Student: The target is a carboxymuconolactone decarboxylase family protein from Paenibacillaceae: MQNHMPKMVESYHHFTAECFREGALSASEKQLIALGISLINNNEVCTYYHVEEALQHGATQEQVLEAAAVAAALGGGHAMSQGVTRVQEALHQAGKTVQ

The starting design is a 91-residue minibinder: SKERTRRVLEAVKQFLEEVESQLAGMKAFIELAEERQGGGISGALQAMINYYNNMKEIAELAKKLIEALENGEPDAPELLNEFLDKARAVI

Where do they meet?

Tutor: Mostly along the target's helices. The structures and binding outcomes here are all predictions, with no affinity measurements behind them.

Binder helix 1 runs the length of the site. Its V8 rests on target A90 and L91, its E18 forms a salt bridge with target R86, its Q22 hydrogen-bonds to the backbone of target I40, and its F29 sits among target L39, V51, V64, L65 and A68. Binder helix 2 lies along the stretch from target L65 to M80, which is rich in alanine and glycine. Helix 3 and the tail cover target residues from M80 to L91.

Student: What does the swap F15M do in binder helix 1?

Tutor: Predicted binding is improved. Methionine keeps the phenylalanine's contacts with target M80 and G83, and binder Y51 gains one with target A73. A flexible chain may settle against this surface more easily than a rigid ring. This candidate becomes the current lead.

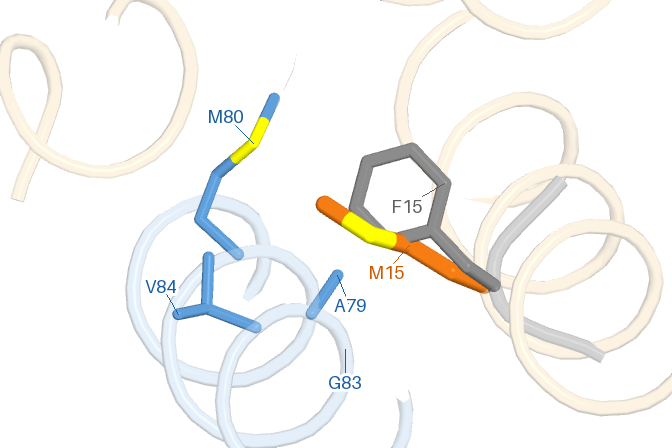
Binder swap F15M, with the old side chain in gray, the new one in orange, and target A79, M80, G83 and V84 in blue. Only one of the repeated predictions is pictured each time, with dashes for its possible hydrogen bonds; the discussion ignores those that don't recur across predictions.

Student: What about Q22P+Y51W, in helices 1 and 2?

Tutor: It underperforms badly in silico and is dropped. In the lead, binder Q22 and Y51 hydrogen-bond to the target backbone at I40 and G77, respectively. The candidate cannot be placed reliably, so its contacts are unknown. Proline removes the side-chain amide and may disrupt the helix, while tryptophan may be too bulky, but their effects cannot be separated.

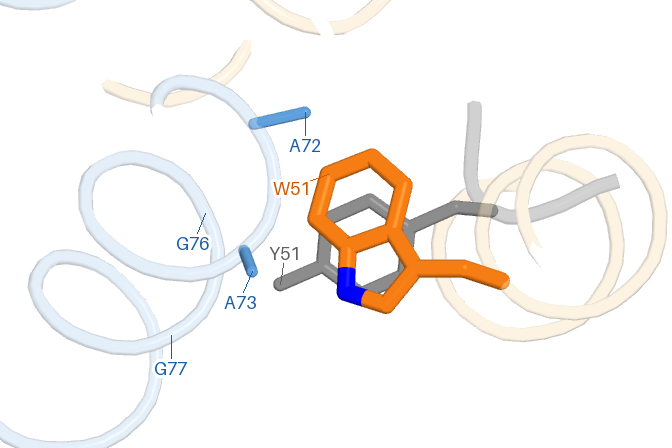
Binder swap Y51W beside target A72, A73, G76 and G77.

Student: And R4Q+R36L, at opposite ends of helix 1?

Tutor: Predicted binding is reduced, so the lead stays. Binder position 4 touches target A94 with either side chain. Binder R36, however, gives up a salt bridge with target E52, and the leucine only grazes target Q61. Losing that charge pair is a plausible cost, even though binder Y51 picks up target A72.

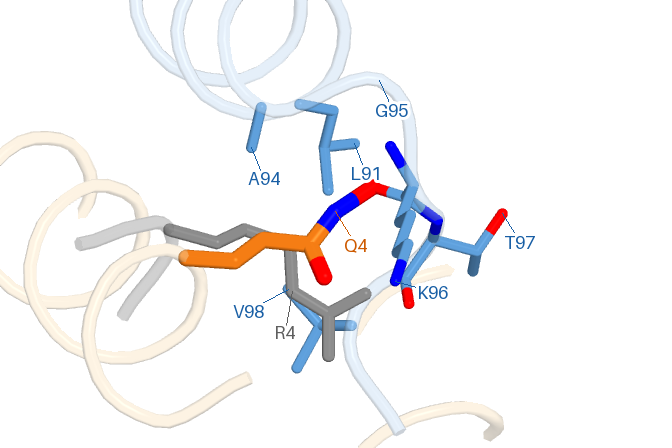
Binder swap R4Q near target L91, A94, G95 and K96.

Student: How does L45K+N81Y fare, in helices 2 and 3?

Tutor: It falls far behind the current lead in silico, with no dependable bound arrangement. Binder L45 had rested against target L65, whereas binder N81 had no stable target contact. I suspect the charge placed at a hydrophobic contact, although the tyrosine could contribute. Neither is kept.

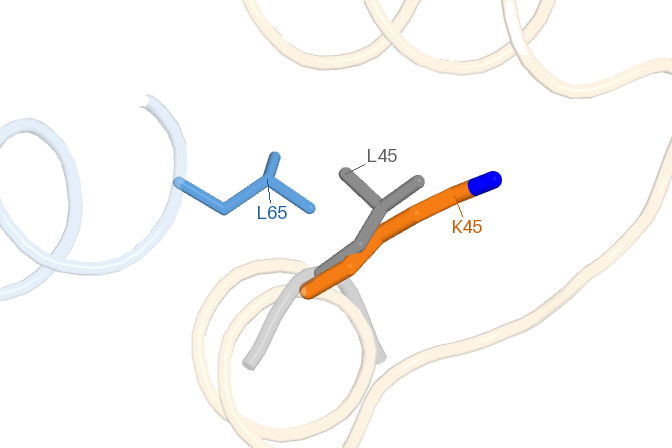
Binder swap L45K next to target L65.

Student: What happens with R36L alone?

Tutor: This candidate underperforms in silico and is set aside. The leucine's backbone hydrogen-bonds to target Q61, but the salt bridge to target E52 is gone. R36L is thus enough to cause a loss without R4Q, probably because leucine cannot pair with the acidic side chain.

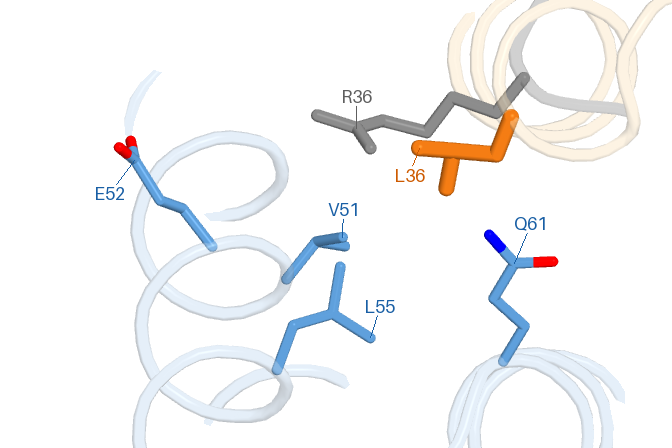
Binder swap R36L with target V51, E52, L55 and Q61.

Student: What about R7I+F29Y, both in helix 1?

Tutor: Predicted binding is sharply reduced, and the lead stands. Binder R7 had touched target A90, and binder F29 had filled the hydrophobic patch around target V51, V64 and L65. No trustworthy pose emerges to show new contacts. Burying a tyrosine hydroxyl among nonpolar side chains could be costly, though the pair does not isolate that effect.

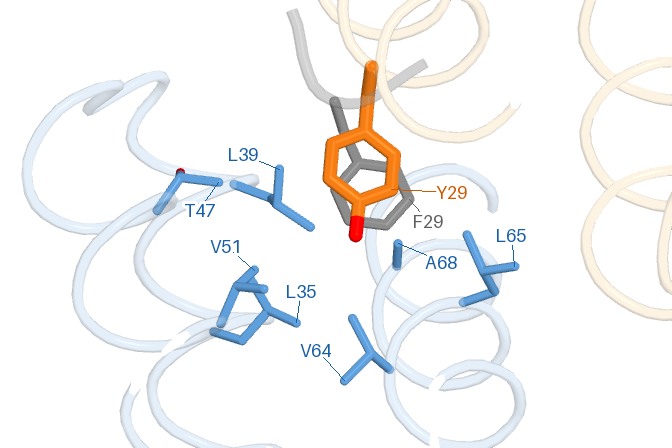
Binder swap F29Y among target L39, V51, V64, L65 and A68.

Student: And M48F, in helix 2?

Tutor: It outperforms the current lead in silico and takes its place. Methionine touched target A68, while the ring spreads across target L65, A68, A69 and A72. Small alanines probably leave room for this broader hydrophobic cover. Elsewhere, binder R36 gains target L55, and binder Y51 trades target G76 for A72.

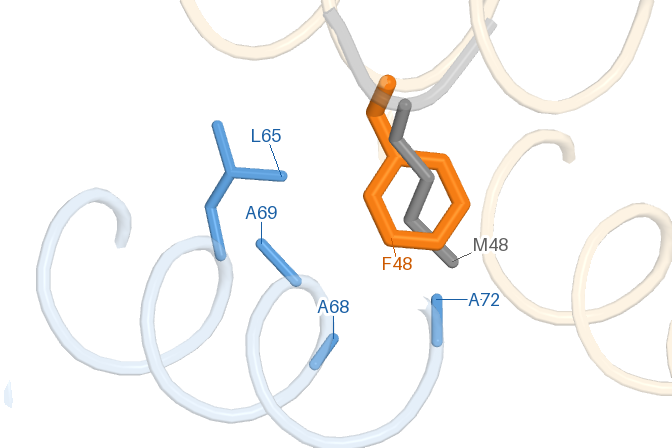
Binder swap M48F against target L65, A68, A69 and A72.

Student: What does R7A do, early in helix 1?

Tutor: Predicted binding is essentially unchanged. Alanine touches target A90 just as arginine does, suggesting that the long, charged side chain adds little here. The lead retains R7.

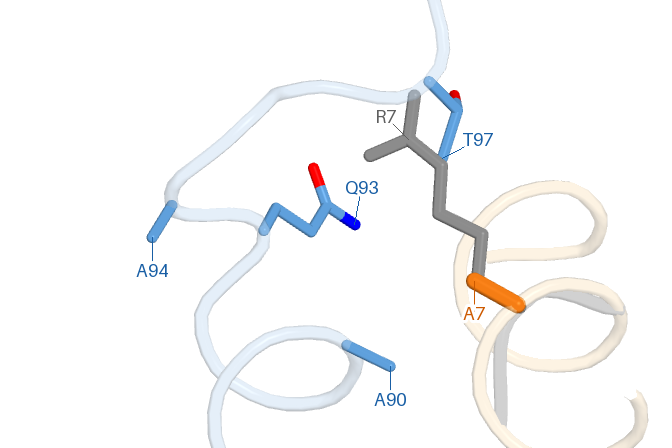
Binder swap R7A near target A90, Q93, A94 and T97.

Student: How about F48M+Y51F, both in helix 2?

Tutor: Predicted binding is improved, and both swaps carry forward. The restored binder M48 touches target A68, A69 and A72, without the ring's reach to L65. Binder F51 lies against target G76, where the tyrosine had met A72 and A73. In helix 1, V19 shifts from target M80 to A79, Q22 gains target G76, and R36 loses target L55. Binder L84 also loses target V84.

This candidate differs from the earlier F15M lead only by Y51F, so that swap earns the credit in the M48 background. Perhaps a ring without a hydroxyl sits more comfortably on the flat surface that glycine exposes.

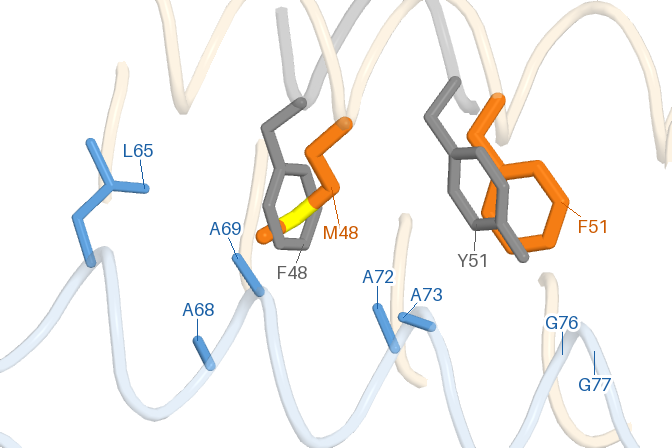
Binder swaps F48M+Y51F along target L65, A68, A69, A72, A73 and G76.

Student: What comes of R4Q+A44L, in helices 1 and 2?

Tutor: The pair outperforms in silico and becomes the current lead. Binder A44 reached only target L65, whereas leucine extends to E66 and A69 as well. Binder Q4 keeps target L91 and exchanges A94 for K96. Leucine may fill spare space, and glutamine avoids putting a positive charge near that lysine, but neither swap is isolated.

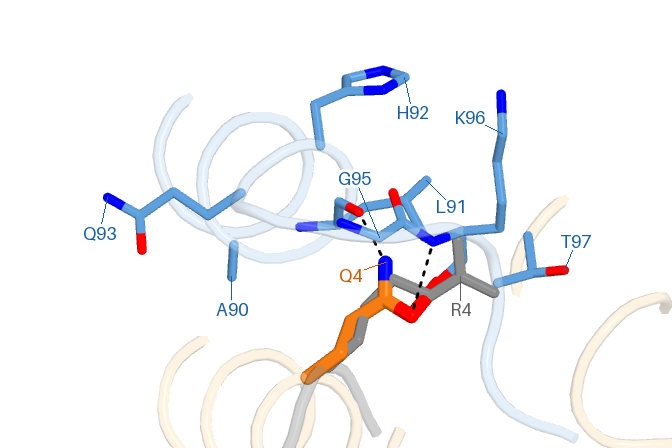
Binder swap R4Q beside target A90, L91, Q93 and K96.

Student: And L80T+I91Y, in helix 3 and the tail?

Tutor: It roughly ties with the lead in silico and is not adopted. Threonine preserves the contact with target L91. Tyrosine keeps target M80 and S81 and adds V84. Binder L84 also gains target V84, and binder R7 meets target A90 and hydrogen-bonds to its backbone. These extra contacts bring no evident benefit.

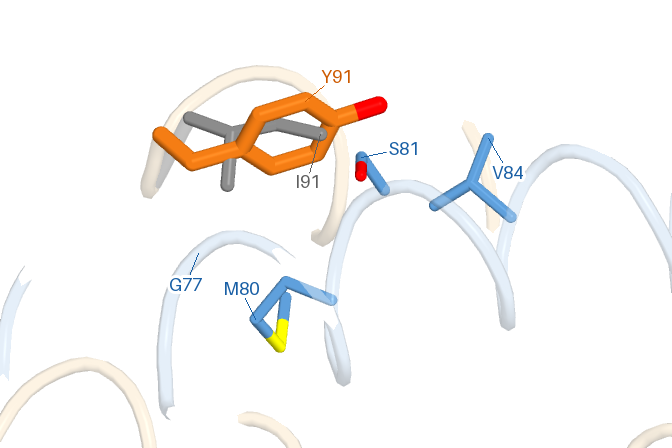
Binder swap I91Y with target G77, M80, S81 and V84.

Student: What about E18D+S21Q, midway along helix 1?

Tutor: Predicted binding is about the same, so the lead stays. The shorter aspartate still forms the salt bridge with target R86. Binder S21 only brushed target N42, while glutamine rests against it and hydrogen-bonds to the backbone of target I40. Binder Q14 loses target R86, so gains and losses may cancel.

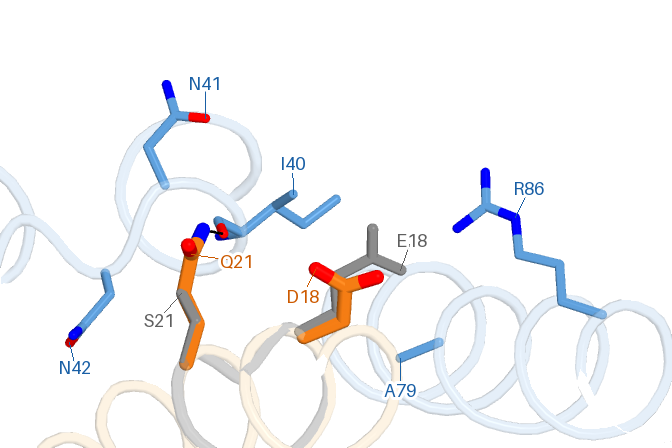
Binder swaps E18D+S21Q near target I40, N42 and R86.

Student: How does V12P+M48L do, in helices 1 and 2?

Tutor: It underperforms by a wide margin in silico and is discarded. Proline keeps valine's contact with target V87 and adds R86 and A90, but neighboring binder V8, A11 and Q14 lose target L91, V87 and R86, respectively. Binder L48 scarcely reaches target A72 and leaves A68 and A69. A distorted helix and poorer cover of the alanines could both contribute, despite some new contacts elsewhere.

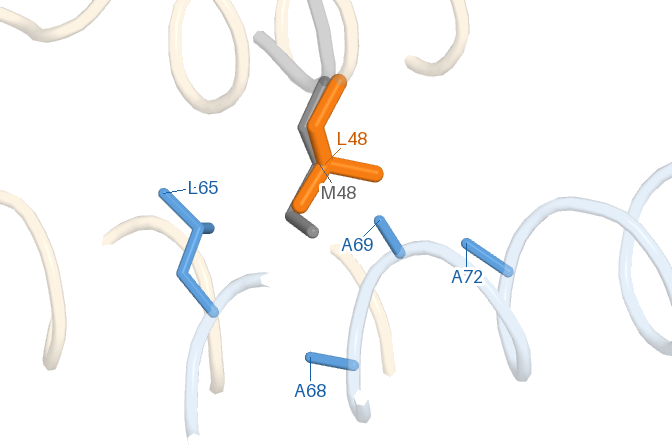
Binder swap M48L facing target L65, A68, A69 and A72.

Student: And I58A, in helix 2?

Tutor: There is little change in predicted binding. Alanine still touches target M80, and binder V19 now reaches that residue too, perhaps making up for the lost bulk. The lead keeps I58.

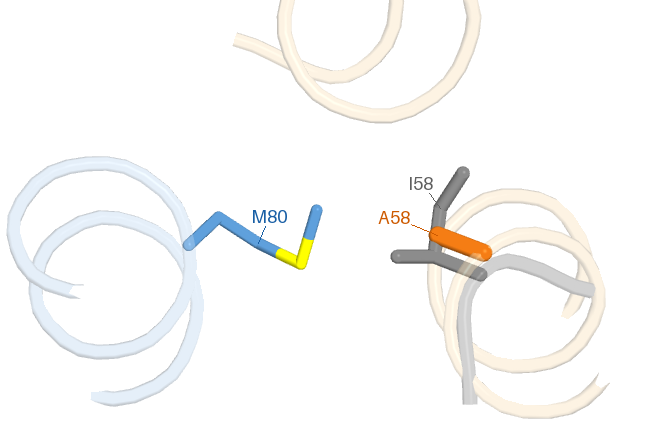
Binder swap I58A beside target M80.

Student: What does L84Y do in helix 3?

Tutor: It comes out about level in silico and is not carried forward. Leucine touched target V87, whereas tyrosine meets Q88, and binder L80 loses target L91. This part of the interface seems to tolerate some rearrangement.

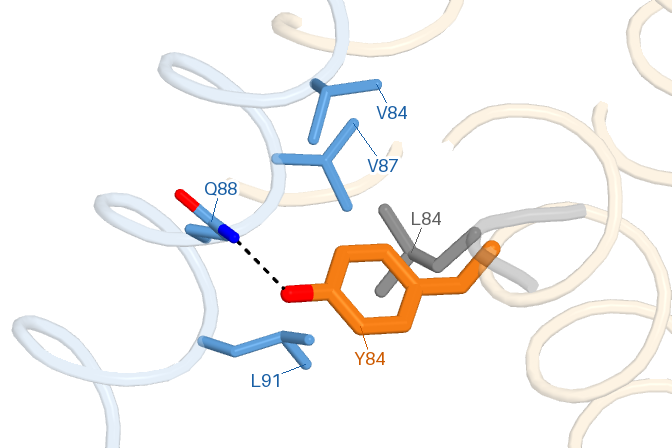
Binder swap L84Y near target V84, V87, Q88 and L91.

Student: How about F51R+I91L, in helix 2 and the tail?

Tutor: Predicted binding is greatly reduced, leaving the lead in place. Arginine hydrogen-bonds to the backbone of target A73, but the ring's contact with G76 disappears. Binder M48 loses target A72, and binder M55 loses target M80. Because binder position 91 keeps its contacts with target M80 and S81, the likelier cause is a charge intruding on closely fitted nonpolar surfaces.

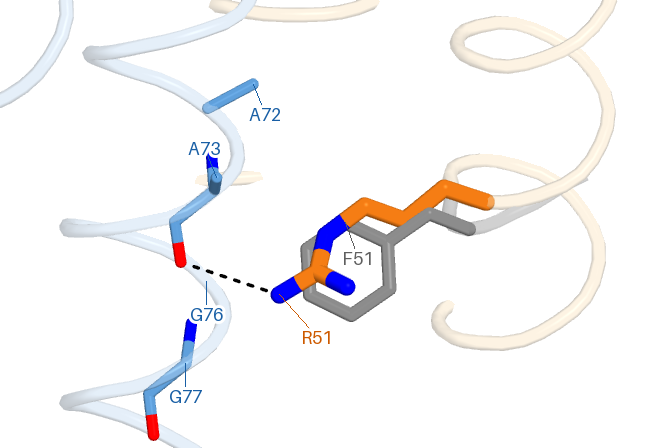
Binder swap F51R against target A72, A73, G76 and G77.

Student: And L45Y+F51Y, both in helix 2?

Tutor: This candidate underperforms heavily in silico, and neither swap is kept. Binder position 45 still touches target L65. Binder Y51 keeps target G76, adds A73 and hydrogen-bonds to the backbone of G77. Yet binder F29 loses target V51, binder M48 loses target A69, and binder V19 moves from target A79 to M80. The result fits the earlier preference for F51, but a bulky Y45 may also shift the helices.

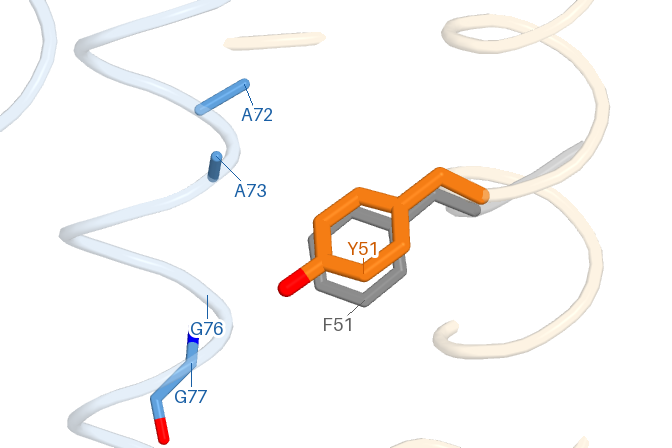
Binder swap F51Y alongside target A72, A73, G76 and G77.

Student: Which design is best overall?

Tutor: The one carrying R4Q+F15M+A44L+Y51F, with position 48 back at methionine. It far outperforms the start in silico, and its interface is predicted with confidence.

Its sequence is: SKEQTRRVLEAVKQMLEEVESQLAGMKAFIELAEERQGGGISGLLQAMINFYNNMKEIAELAKKLIEALENGEPDAPELLNEFLDKARAVI

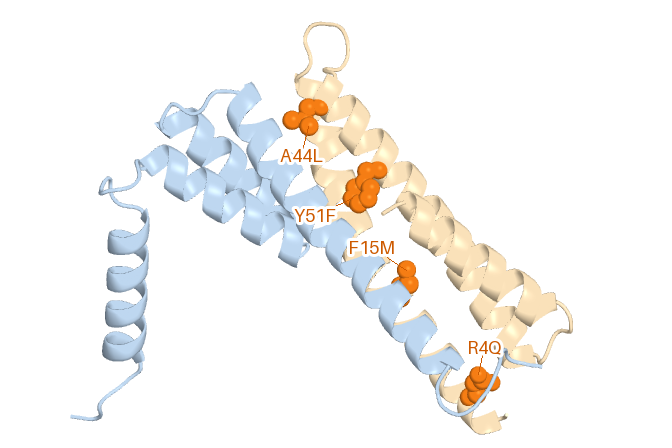
The whole final complex, with the target in pale blue, the binder in pale orange, and the side chains changed by R4Q+F15M+A44L+Y51F as orange spheres.

Student: So what does this target want from a binder?

Tutor: The predictions favor nonpolar cover of the target stretch from L65 to G83. On the binder, that means methionine at 15 against target M80 and G83, and phenylalanine at 51 over target G76, even though tyrosine can offer a hydrogen bond. Methionine or phenylalanine at binder 48 suits the target's alanines. Binder L44 extends this cover, though its benefit is seen only together with Q4.

They also favor keeping binder F29 and L45 on the hydrophobic patch around target L65, binder Q22 at the backbone of target I40, and an acidic residue at binder 18 facing target R86, although none is tested alone. Arginine is preferred to leucine at binder 36, but its salt bridge is not among the final design's contacts. Binder positions 7, 21, 58, 80, 84 and 91 can accept some change.

Avoid proline within helix 1, charge at binder 45 or 51, tyrosine at 29 or 45, leucine at 48 and tryptophan at 51. Those warnings come from paired swaps, so each is provisional. Overall, the predictions reward well-fitted hydrophobic side chains more reliably than extra hydrogen bonds.